Side-chain changes in a nanobody against an HTH LytTR-type domain-containing protein

The target is an HTH LytTR-type domain-containing protein from Intestinibaculum porci.

Target sequence: MMKIIDMNQMKEIKLEKHEIIYTESYLNTLHIYTAKAHYTIKGHLPAFCEQASLVRVHESYAINLRYLYDFDNHDVFLLNYDVRLPIGITYRTTFQDAYKHYFEE

Starting nanobody, numbered sequentially along the chain: QVQLVESGGGLVQAGGSLRLSCAASGRSISRYTMAWFRQAPGKEREFVAAVRMDGIALYADSVKGRFTISRDNAKNTVFLQMNSLKPEDTAVYYCAALRGVRGAKNPSAYQYWGQGTQVTVSS

Predicted starting complex, target first:
Amino acid sequence: MMKIIDMNQMKEIKLEKHEIIYTESYLNTLHIYTAKAHYTIKGHLPAFCEQASLVRVHESYAINLRYLYDFDNHDVFLLNYDVRLPIGITYRTTFQDAYKHYFEE
Amino acid sequence: QVQLVESGGGLVQAGGSLRLSCAASGRSISRYTMAWFRQAPGKEREFVAAVRMDGIALYADSVKGRFTISRDNAKNTVFLQMNSLKPEDTAVYYCAALRGVRGAKNPSAYQYWGQGTQVTVSS
Repeated sequence: MMKIIDMNQMKEIKLEKHEIIYTESYLNTLHIYTAKAHYTIKGHLPAFCEQASLVRVHESYAINLRYLYDFDNHDVFLLNYDVRLPIGITYRTTFQDAYKHYFEE
Repeated sequence: QVQLVESGGGLVQAGGSLRLSCAASGRSISRYTMAWFRQAPGKEREFVAAVRMDGIALYADSVKGRFTISRDNAKNTVFLQMNSLKPEDTAVYYCAALRGVRGAKNPSAYQYWGQGTQVTVSS
């Protein structure tokens, strides 16, 4: 259970970690995408990833491995290939290690 | 080495049900995505359903709502419950195992395959 303050509603929202599909960072703002809603909060992606158990794949994106369906050298695919996000070169090893730990270890 | 043996196939009338089983041996399936594929005469092998080690299931559009995949890791067994069967479901059904989740709808991603079990749906 996480509590966030959604900037659009200006109120506290209760959010389960498993509901988060991915998060996009823009400036000092995080866009949190779930199946039910899109939330916008103030924050920084590295700290939010640790709090929400997300995996960085790019300077601007972090994903929930629960929703990972496939990947290649350039992209991750979520939600039965409905969402495509780039893998940043500097995040490739971090992502691959997280994938192995979550699915193969 | 994972050995996969399917059972439960047979002849059934349209609208009927069958339950397929896939017994795995040699290794625990706990770290594998388990899947069912099918192949009708003259057609390519096609994805039917998969269940990831974390329990999340994937289905082909043609079987959504009618088929249910499940797994019992303690018994090292995977199941496919097939309801509301149609003549178009007639095929050899194959159980397959994939380490991880990458490419779960692609038959080329799967390392281990069973010999198949025939399902025939009469009109």

All structures and binding outcomes here are predictions, with no experimental measurements behind them.

The first step, Ala109Gly in the nanobody's CDR3 loop, leaves predicted binding about the same. Neither residue makes a lasting contact with the target, so the lost methyl group appears to matter little. The starting design remains the parent, the best design so far, on which the next change is made.

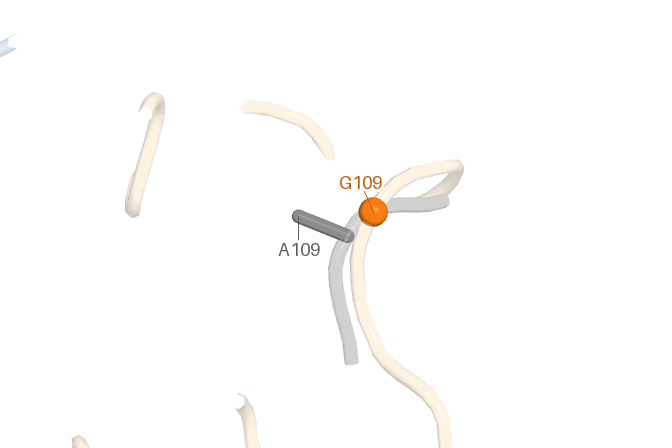
Ala109Gly, with no target residue near enough to draw; close-ups show the old side chain in gray, the new in orange and target residues in blue. Dashes in these pictures mark polar contacts in a single prediction; only those that persist from model to model count as bonds in the text.

Val101Ser, also in CDR3, is predicted to impair binding. Valine lies against target Tyr99 and Phe103, and its backbone hydrogen-bonds to that tyrosine. The serine variant cannot be placed reliably on the target, perhaps because this parent depends on nonpolar contact with the two rings. Valine stays.

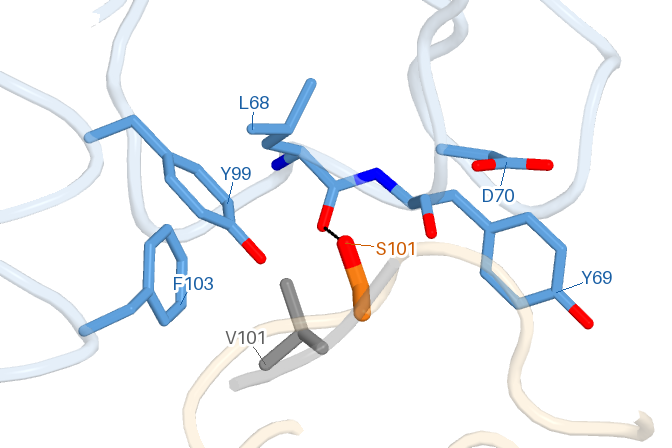
Val101Ser with target Leu68, Tyr69, Asp70, Tyr99 and Phe103.

The next step pairs Leu58Val in CDR2 with Arg99Ile in CDR3, and the predicted effect is negative. In the parent, Leu58 rests on target Tyr69, while Arg99 lies along target Glu104 and hydrogen-bonds to its backbone. Valine has less reach and the isoleucine side chain cannot donate a hydrogen bond, but no dependable complex emerges to show which matters. Both changes are dropped.

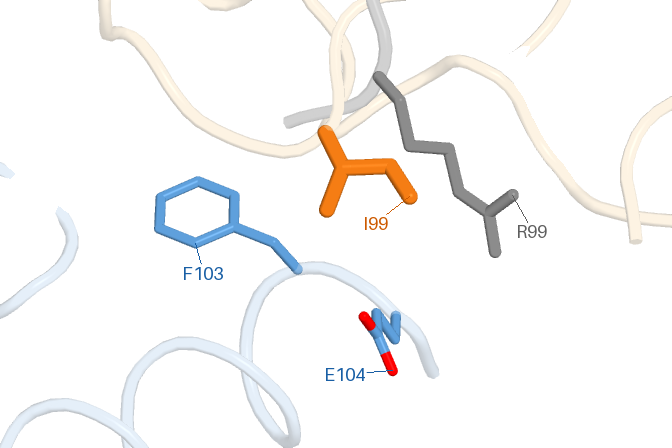
Arg99Ile with target Phe103 and Glu104.

Together, Met53Lys in CDR2 and Arg102Lys in CDR3 are predicted to improve binding. Lys53 keeps methionine's contact with target Phe103 and adds a hydrogen bond to the backbone of target Tyr102, as suits a hydrocarbon chain tipped with an amino group. Lys102 still lies against target Phe71, but gives up arginine's bond to that residue's backbone and its salt bridge to target Asp70. Nearby, binder Val101 gains contact with target Leu68. Neither change can be credited separately, and both enter the parent.

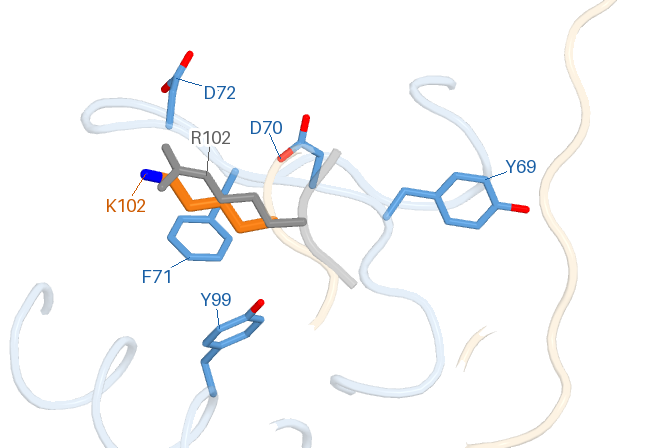
Arg102Lys with target Asp70, Phe71 and Tyr99.

Asp54Glu in CDR2, combined with Arg99Gly, is predicted to destabilize the complex greatly. Asp54 only grazes target Tyr102, whereas glycine removes the whole side chain that meets target Glu104 and may loosen CDR3. The variant has no convincing bound arrangement and is set aside.

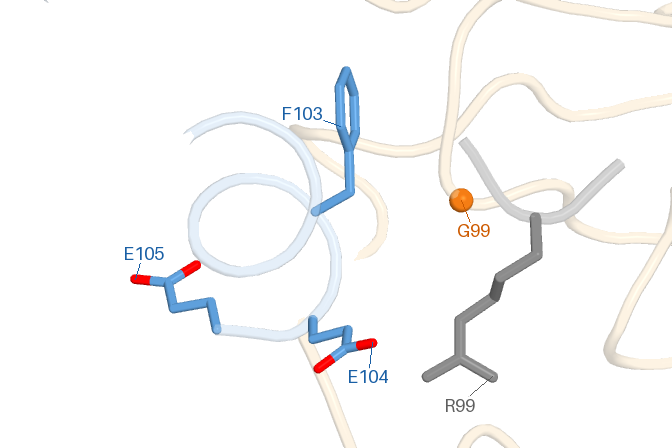
Arg99Gly with target Phe103, Glu104 and Glu105.

Asp54Glu alone is far inferior by the score, again without a reliable placement. An extra methylene group is therefore enough for a large loss, even with the charge preserved. Aspartate's faint contact with target Tyr102 does not explain this sensitivity. The parent keeps Asp54.

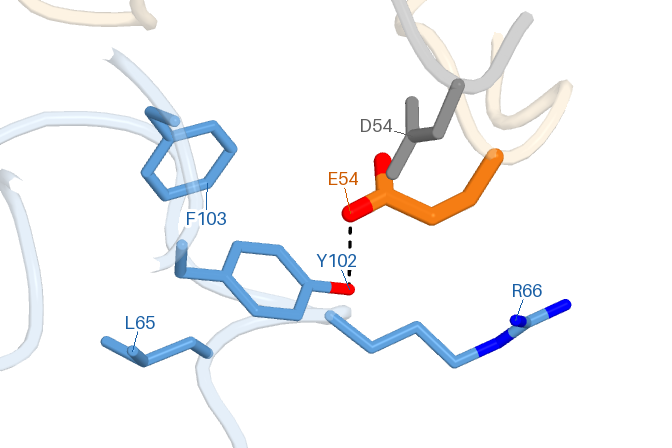
Asp54Glu with target Leu65, Arg66, Tyr102 and Phe103.

For Arg99Gln, the predicted effect is neutral. Glutamine still lies against target Glu104 but loses the bond to its backbone. Elsewhere, binder Asp54 gains a hydrogen bond to target Tyr102, and binder Lys105 leaves target Tyr81. A long polar side chain seems sufficient here without a positive charge, though the parent retains arginine.

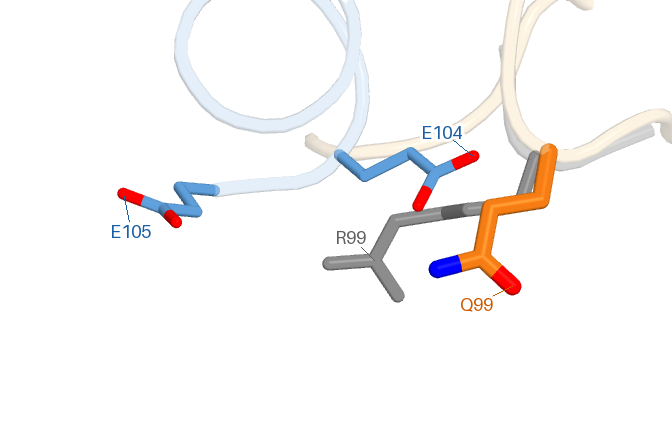
Arg99Gln with target Glu104 and Glu105.

The neighboring CDR3 changes Arg99Val and Gly100Ile are predicted to impair binding severely. Arg99 bonds to target Glu104, and Gly100 just brushes target Tyr99, Phe103 and Glu104. Two beta-branched residues might crowd this close approach or distort the loop, although there is no trustworthy model of the complex to confirm it. Neither is kept.

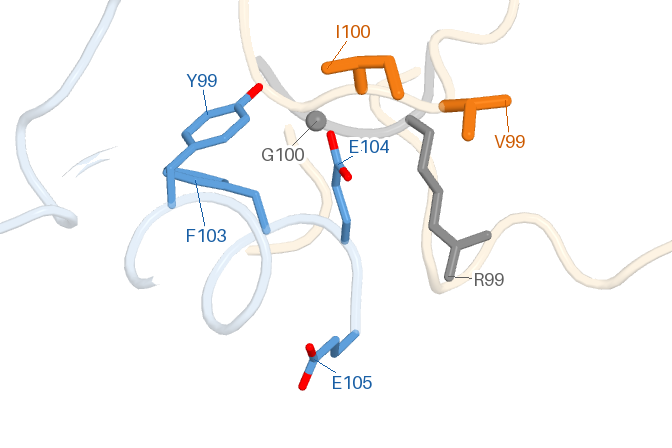
Arg99Val and Gly100Ile laid onto the parent's pose, with target Tyr99, Phe103, Glu104 and Glu105.

With Lys53Ser and Val101Asn, the predicted effect is strongly negative. Both parent residues touch target Phe103; Lys53 also bonds to the backbone of target Tyr102, and Val101 meets target Leu68 and Tyr99. The variant finds no well-defined position. Shortening one side chain and making the other polar may leave this nonpolar patch poorly covered, and the parent stands.

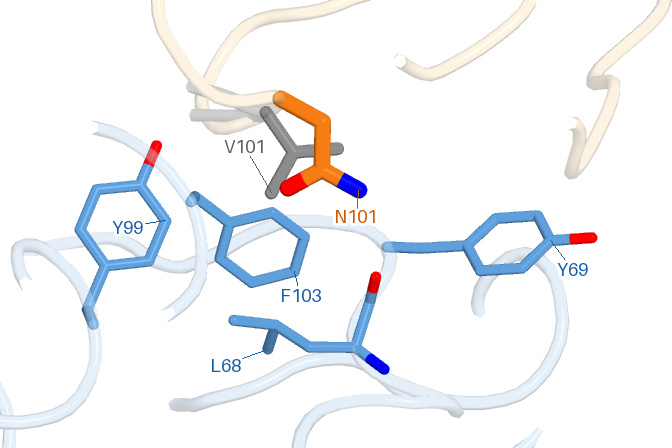
Val101Asn laid onto the parent's pose, with target Leu68, Tyr69, Tyr99 and Phe103.

Arg52Lys in CDR2 is predicted to destabilize the complex. Lysine preserves the hydrogen bonds to the backbone of target Arg66 and Leu68 but loses contact with target Phe103, and binder Lys105 loses its bond to target Asn80. New packing by binder Lys53 on target Tyr102 and binder Ile56 on target Tyr67 apparently fails to compensate. The change is discarded.

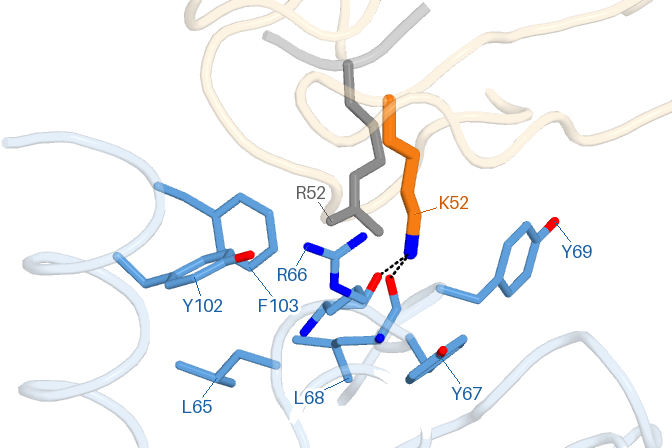
Arg52Lys with target Arg66, Tyr67, Leu68, Tyr102 and Phe103.

At the same position, Arg52Asn is predicted to improve binding greatly. Asparagine keeps only the bond to the backbone of target Arg66, and its neighbors adjust. Binder Asp54 settles against target Arg66, and binder Lys53 trades its bond to target Tyr102 for packing on that residue. Arg31 in CDR1 now bonds to the backbone of that tyrosine and stops packing against target Glu105.

As with lysine, position 52 leaves target Phe103 and the bond from Lys105 to target Asn80 disappears, so those losses alone cannot explain the previous result. A shorter, neutral side chain may simply let CDR2 sit better beside the positively charged target Arg66. Asn52 joins the parent.

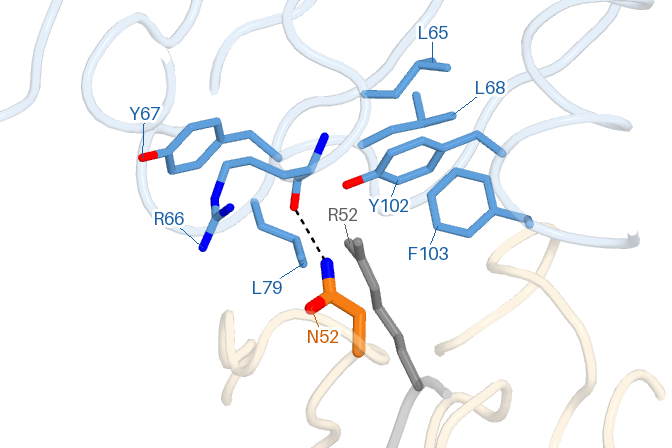
Arg52Asn with target Arg66, Leu68, Tyr102 and Phe103.

A variant carrying Asp54Pro and Ile56Gln in CDR2 is far inferior by the score. Proline touches target Arg66, Tyr102 and now Phe103, but cannot supply aspartate's hydrogen bond to the tyrosine. Gln56 keeps isoleucine's contact with target Tyr67 and adds target Tyr69. Binder Arg31 and Lys53 regain the contacts just lost, while Asn52 loses its bond to target Arg66. The added contacts may be a poor exchange for the loop's own hydrogen bonds, and the pair is dropped.

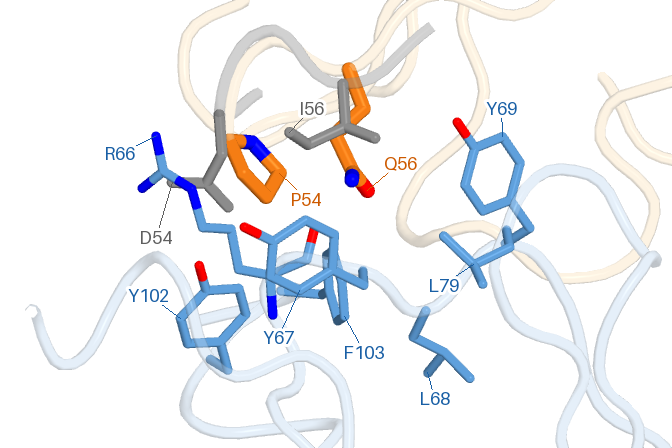
Asp54Pro and Ile56Gln with target Arg66, Tyr67, Tyr69, Tyr102 and Phe103.

On its own, Asp54Pro is predicted to destabilize the complex sharply, and no reliable bound structure results. Proline removes the carboxylate that bonds to target Tyr102, lacks a backbone NH and restricts the loop's shape. This could account for the preceding loss without any harm from Gln56. Aspartate remains.

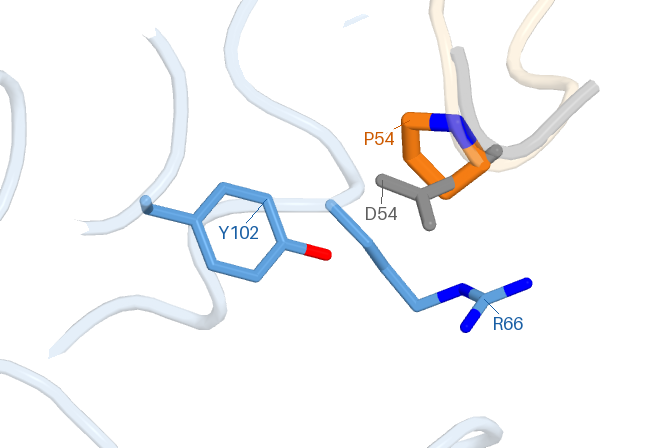
Asp54Pro laid onto the parent's pose, with target Arg66 and Tyr102.

Leu58Trp with Val101Leu has a strongly negative predicted effect. Tryptophan extends from target Tyr69 to Asn80 and Tyr81. Leu101 keeps valine's contacts with target Leu68, Tyr99 and Phe103 but loses target Tyr69, and binder Arg99 loses its bond to the backbone of target Glu104. The extra bulk may displace the loops, though either change could be responsible. Neither is carried forward.

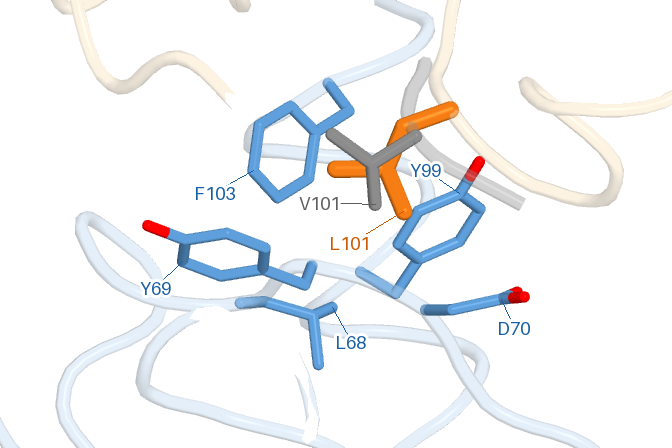
Val101Leu with target Leu68, Tyr69, Tyr99 and Phe103.

Lys105Arg in CDR3 is about level with the parent by the score. Lysine has no persistent partner in this parent, whereas arginine hydrogen-bonds to target Asn80 and lies against target Tyr81. Binder Asn52 and Ala104 also gain contacts with target Tyr69. The contacts do not explain why no benefit follows, and lysine stays.

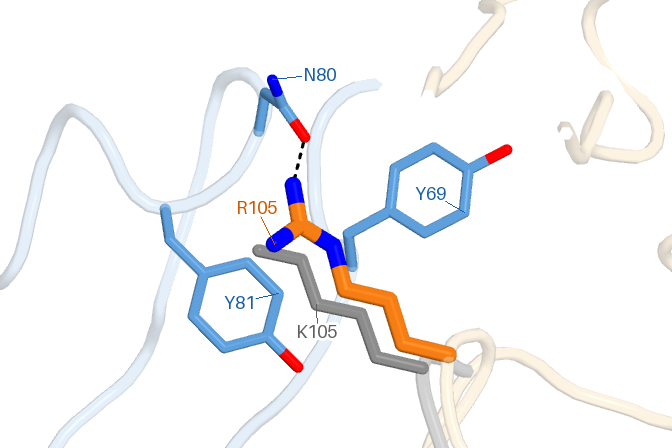
Lys105Arg with target Tyr69, Asn80 and Tyr81.

Combining Arg31Glu and Lys105Phe is predicted to impair binding greatly. Arg31 donates hydrogen bonds to the backbone of target Tyr102 and Glu105. Glutamate cannot do so and may be repelled by this acidic end of the target chain. Phenylalanine replaces a lysine with no steady contact, but it may also contribute, and the variant cannot be positioned with confidence. Both are set aside.

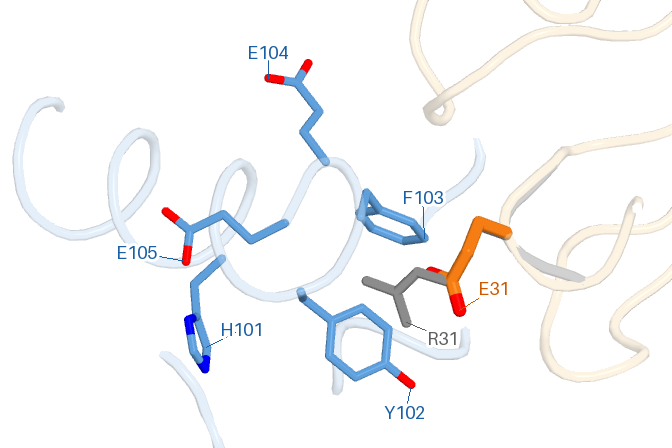
Arg31Glu laid onto the parent's pose, with target His101 through Glu105.

The reversion Lys102Arg leaves predicted binding essentially unchanged. Both side chains rest on target Phe71, and arginine adds a bond to its backbone. Either long, basic residue seems to serve, which hints that Met53Lys drove the earlier paired gain, although the parent has changed since. Lys102 is retained.

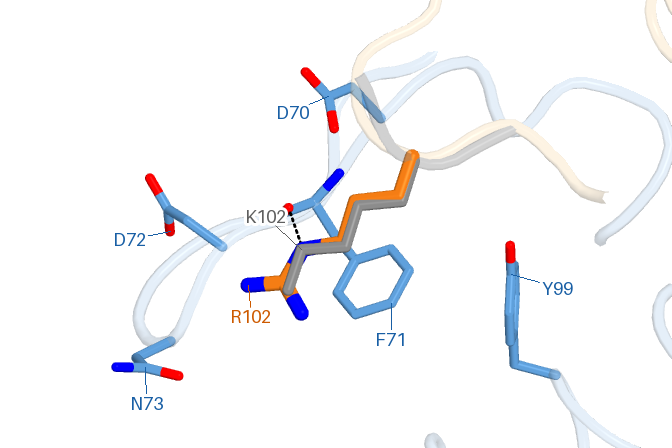
Lys102Arg with target Asp70, Phe71, Asp72 and Tyr99.

Val101Ser, made on the present parent, is predicted to stabilize the complex. Serine gives up packing on target Leu68 and Tyr99, but its hydroxyl bonds to the backbone of that leucine. It still touches target Tyr69 and Phe103 and keeps its backbone bond to target Tyr99. The backbone of binder Tyr59 gains a bond to target Asn80, while binder Arg99 loses its bond to target Glu104.

This same change was unfavorable in the starting design. The parent has since acquired Asn52, Lys53 and Lys102, which may seat the loop where a hydroxyl can find a partner. Ser101 is carried forward.

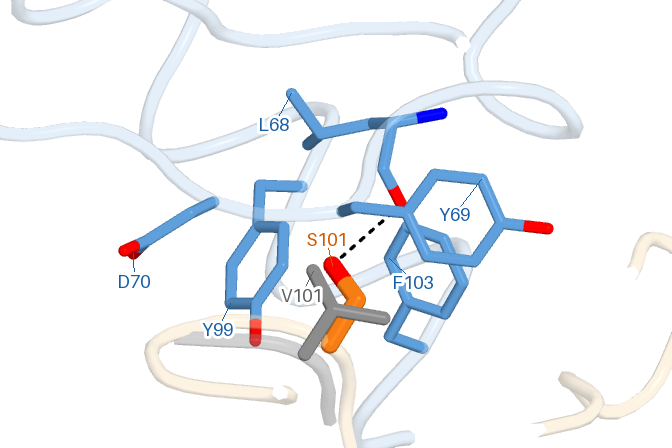
Val101Ser with target Leu68, Tyr69, Asp70, Tyr99 and Phe103.

Ala57Thr and Leu58Ile in CDR2 give a design that is superior by the score. Thr57 only skims target Tyr69, to which alanine's backbone was bonded. Ile58 keeps leucine's contacts with target Tyr69 and Asn80 and exchanges target Tyr81 for Leu79. In CDR3, Arg99 gains bonds to the backbone of target Phe103 and Glu104, and Ser101 pairs backbone to backbone with target Asp70. The beta-branched residues may improve the seating of both loops, but their separate effects are unknown. Both are kept.

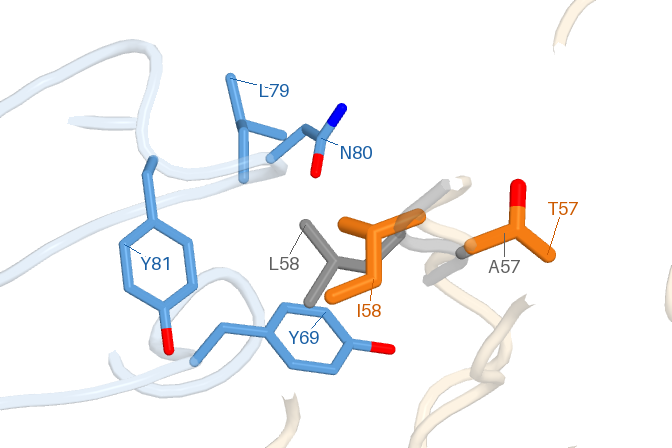
Ala57Thr and Leu58Ile with target Tyr69, Leu79, Asn80 and Tyr81.

The best design overall carries Arg52Asn, Met53Lys, Ala57Thr, Leu58Ile, Val101Ser and Arg102Lys. It is predicted to bind far better than the starting nanobody, and its interface is modelled with confidence.

Final sequence: QVQLVESGGGLVQAGGSLRLSCAASGRSISRYTMAWFRQAPGKEREFVAAVNKDGITIYADSVKGRFTISRDNAKNTVFLQMNSLKPEDTAVYYCAALRGSKGAKNPSAYQYWGQGTQVTVSS

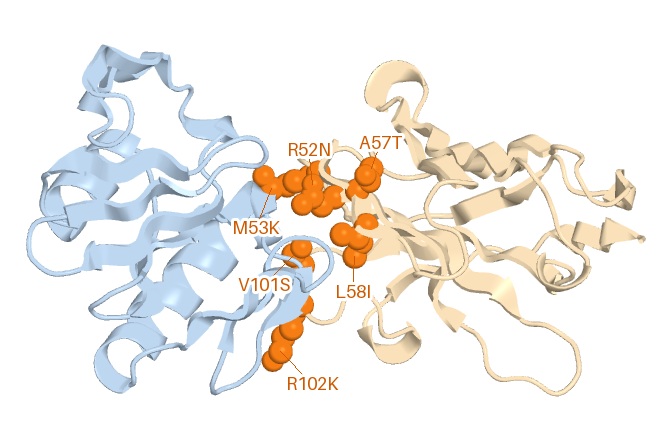
The whole final complex, with the target pale blue, the binder pale orange and the changed side chains as orange spheres.

The predictions favor a binder that hydrogen-bonds to the target's backbone, around Arg66 to Asp70 and Tyr102 to Glu105, while covering the nearby aromatic rings. In CDR2, they favor a compact asparagine at 52, lysine at 53 across target Tyr102 and Phe103, and aspartate at 54 against target Arg66 and Tyr102. Isoleucines at 56 and 58, flanking Thr57, provide nonpolar cover for target Tyr69 and its neighbors. In CDR1, Arg31 supplies a basic hydrogen-bond donor to the target's acidic end.

In CDR3, the predictions favor arginine or glutamine at 99, glycine at 100, and lysine or arginine at 102 against target Phe71. Position 101 suits a small residue, with serine preferred only in the later parent. Binder Gly103 and Ala104 add backbone bonds to target Asp70 and Tyr69, and either basic residue at 105 can reach target Asn80 and Tyr81.

The predictions argue against glutamate or proline at 54 and lysine at 52. On the weaker evidence of paired changes, they also disfavor an acid at 31, glycine or a beta-branched residue at 99, and added bulk at 58, 100 or 101. Throughout, they favor side chains that fit their neighbors over those that merely add contacts.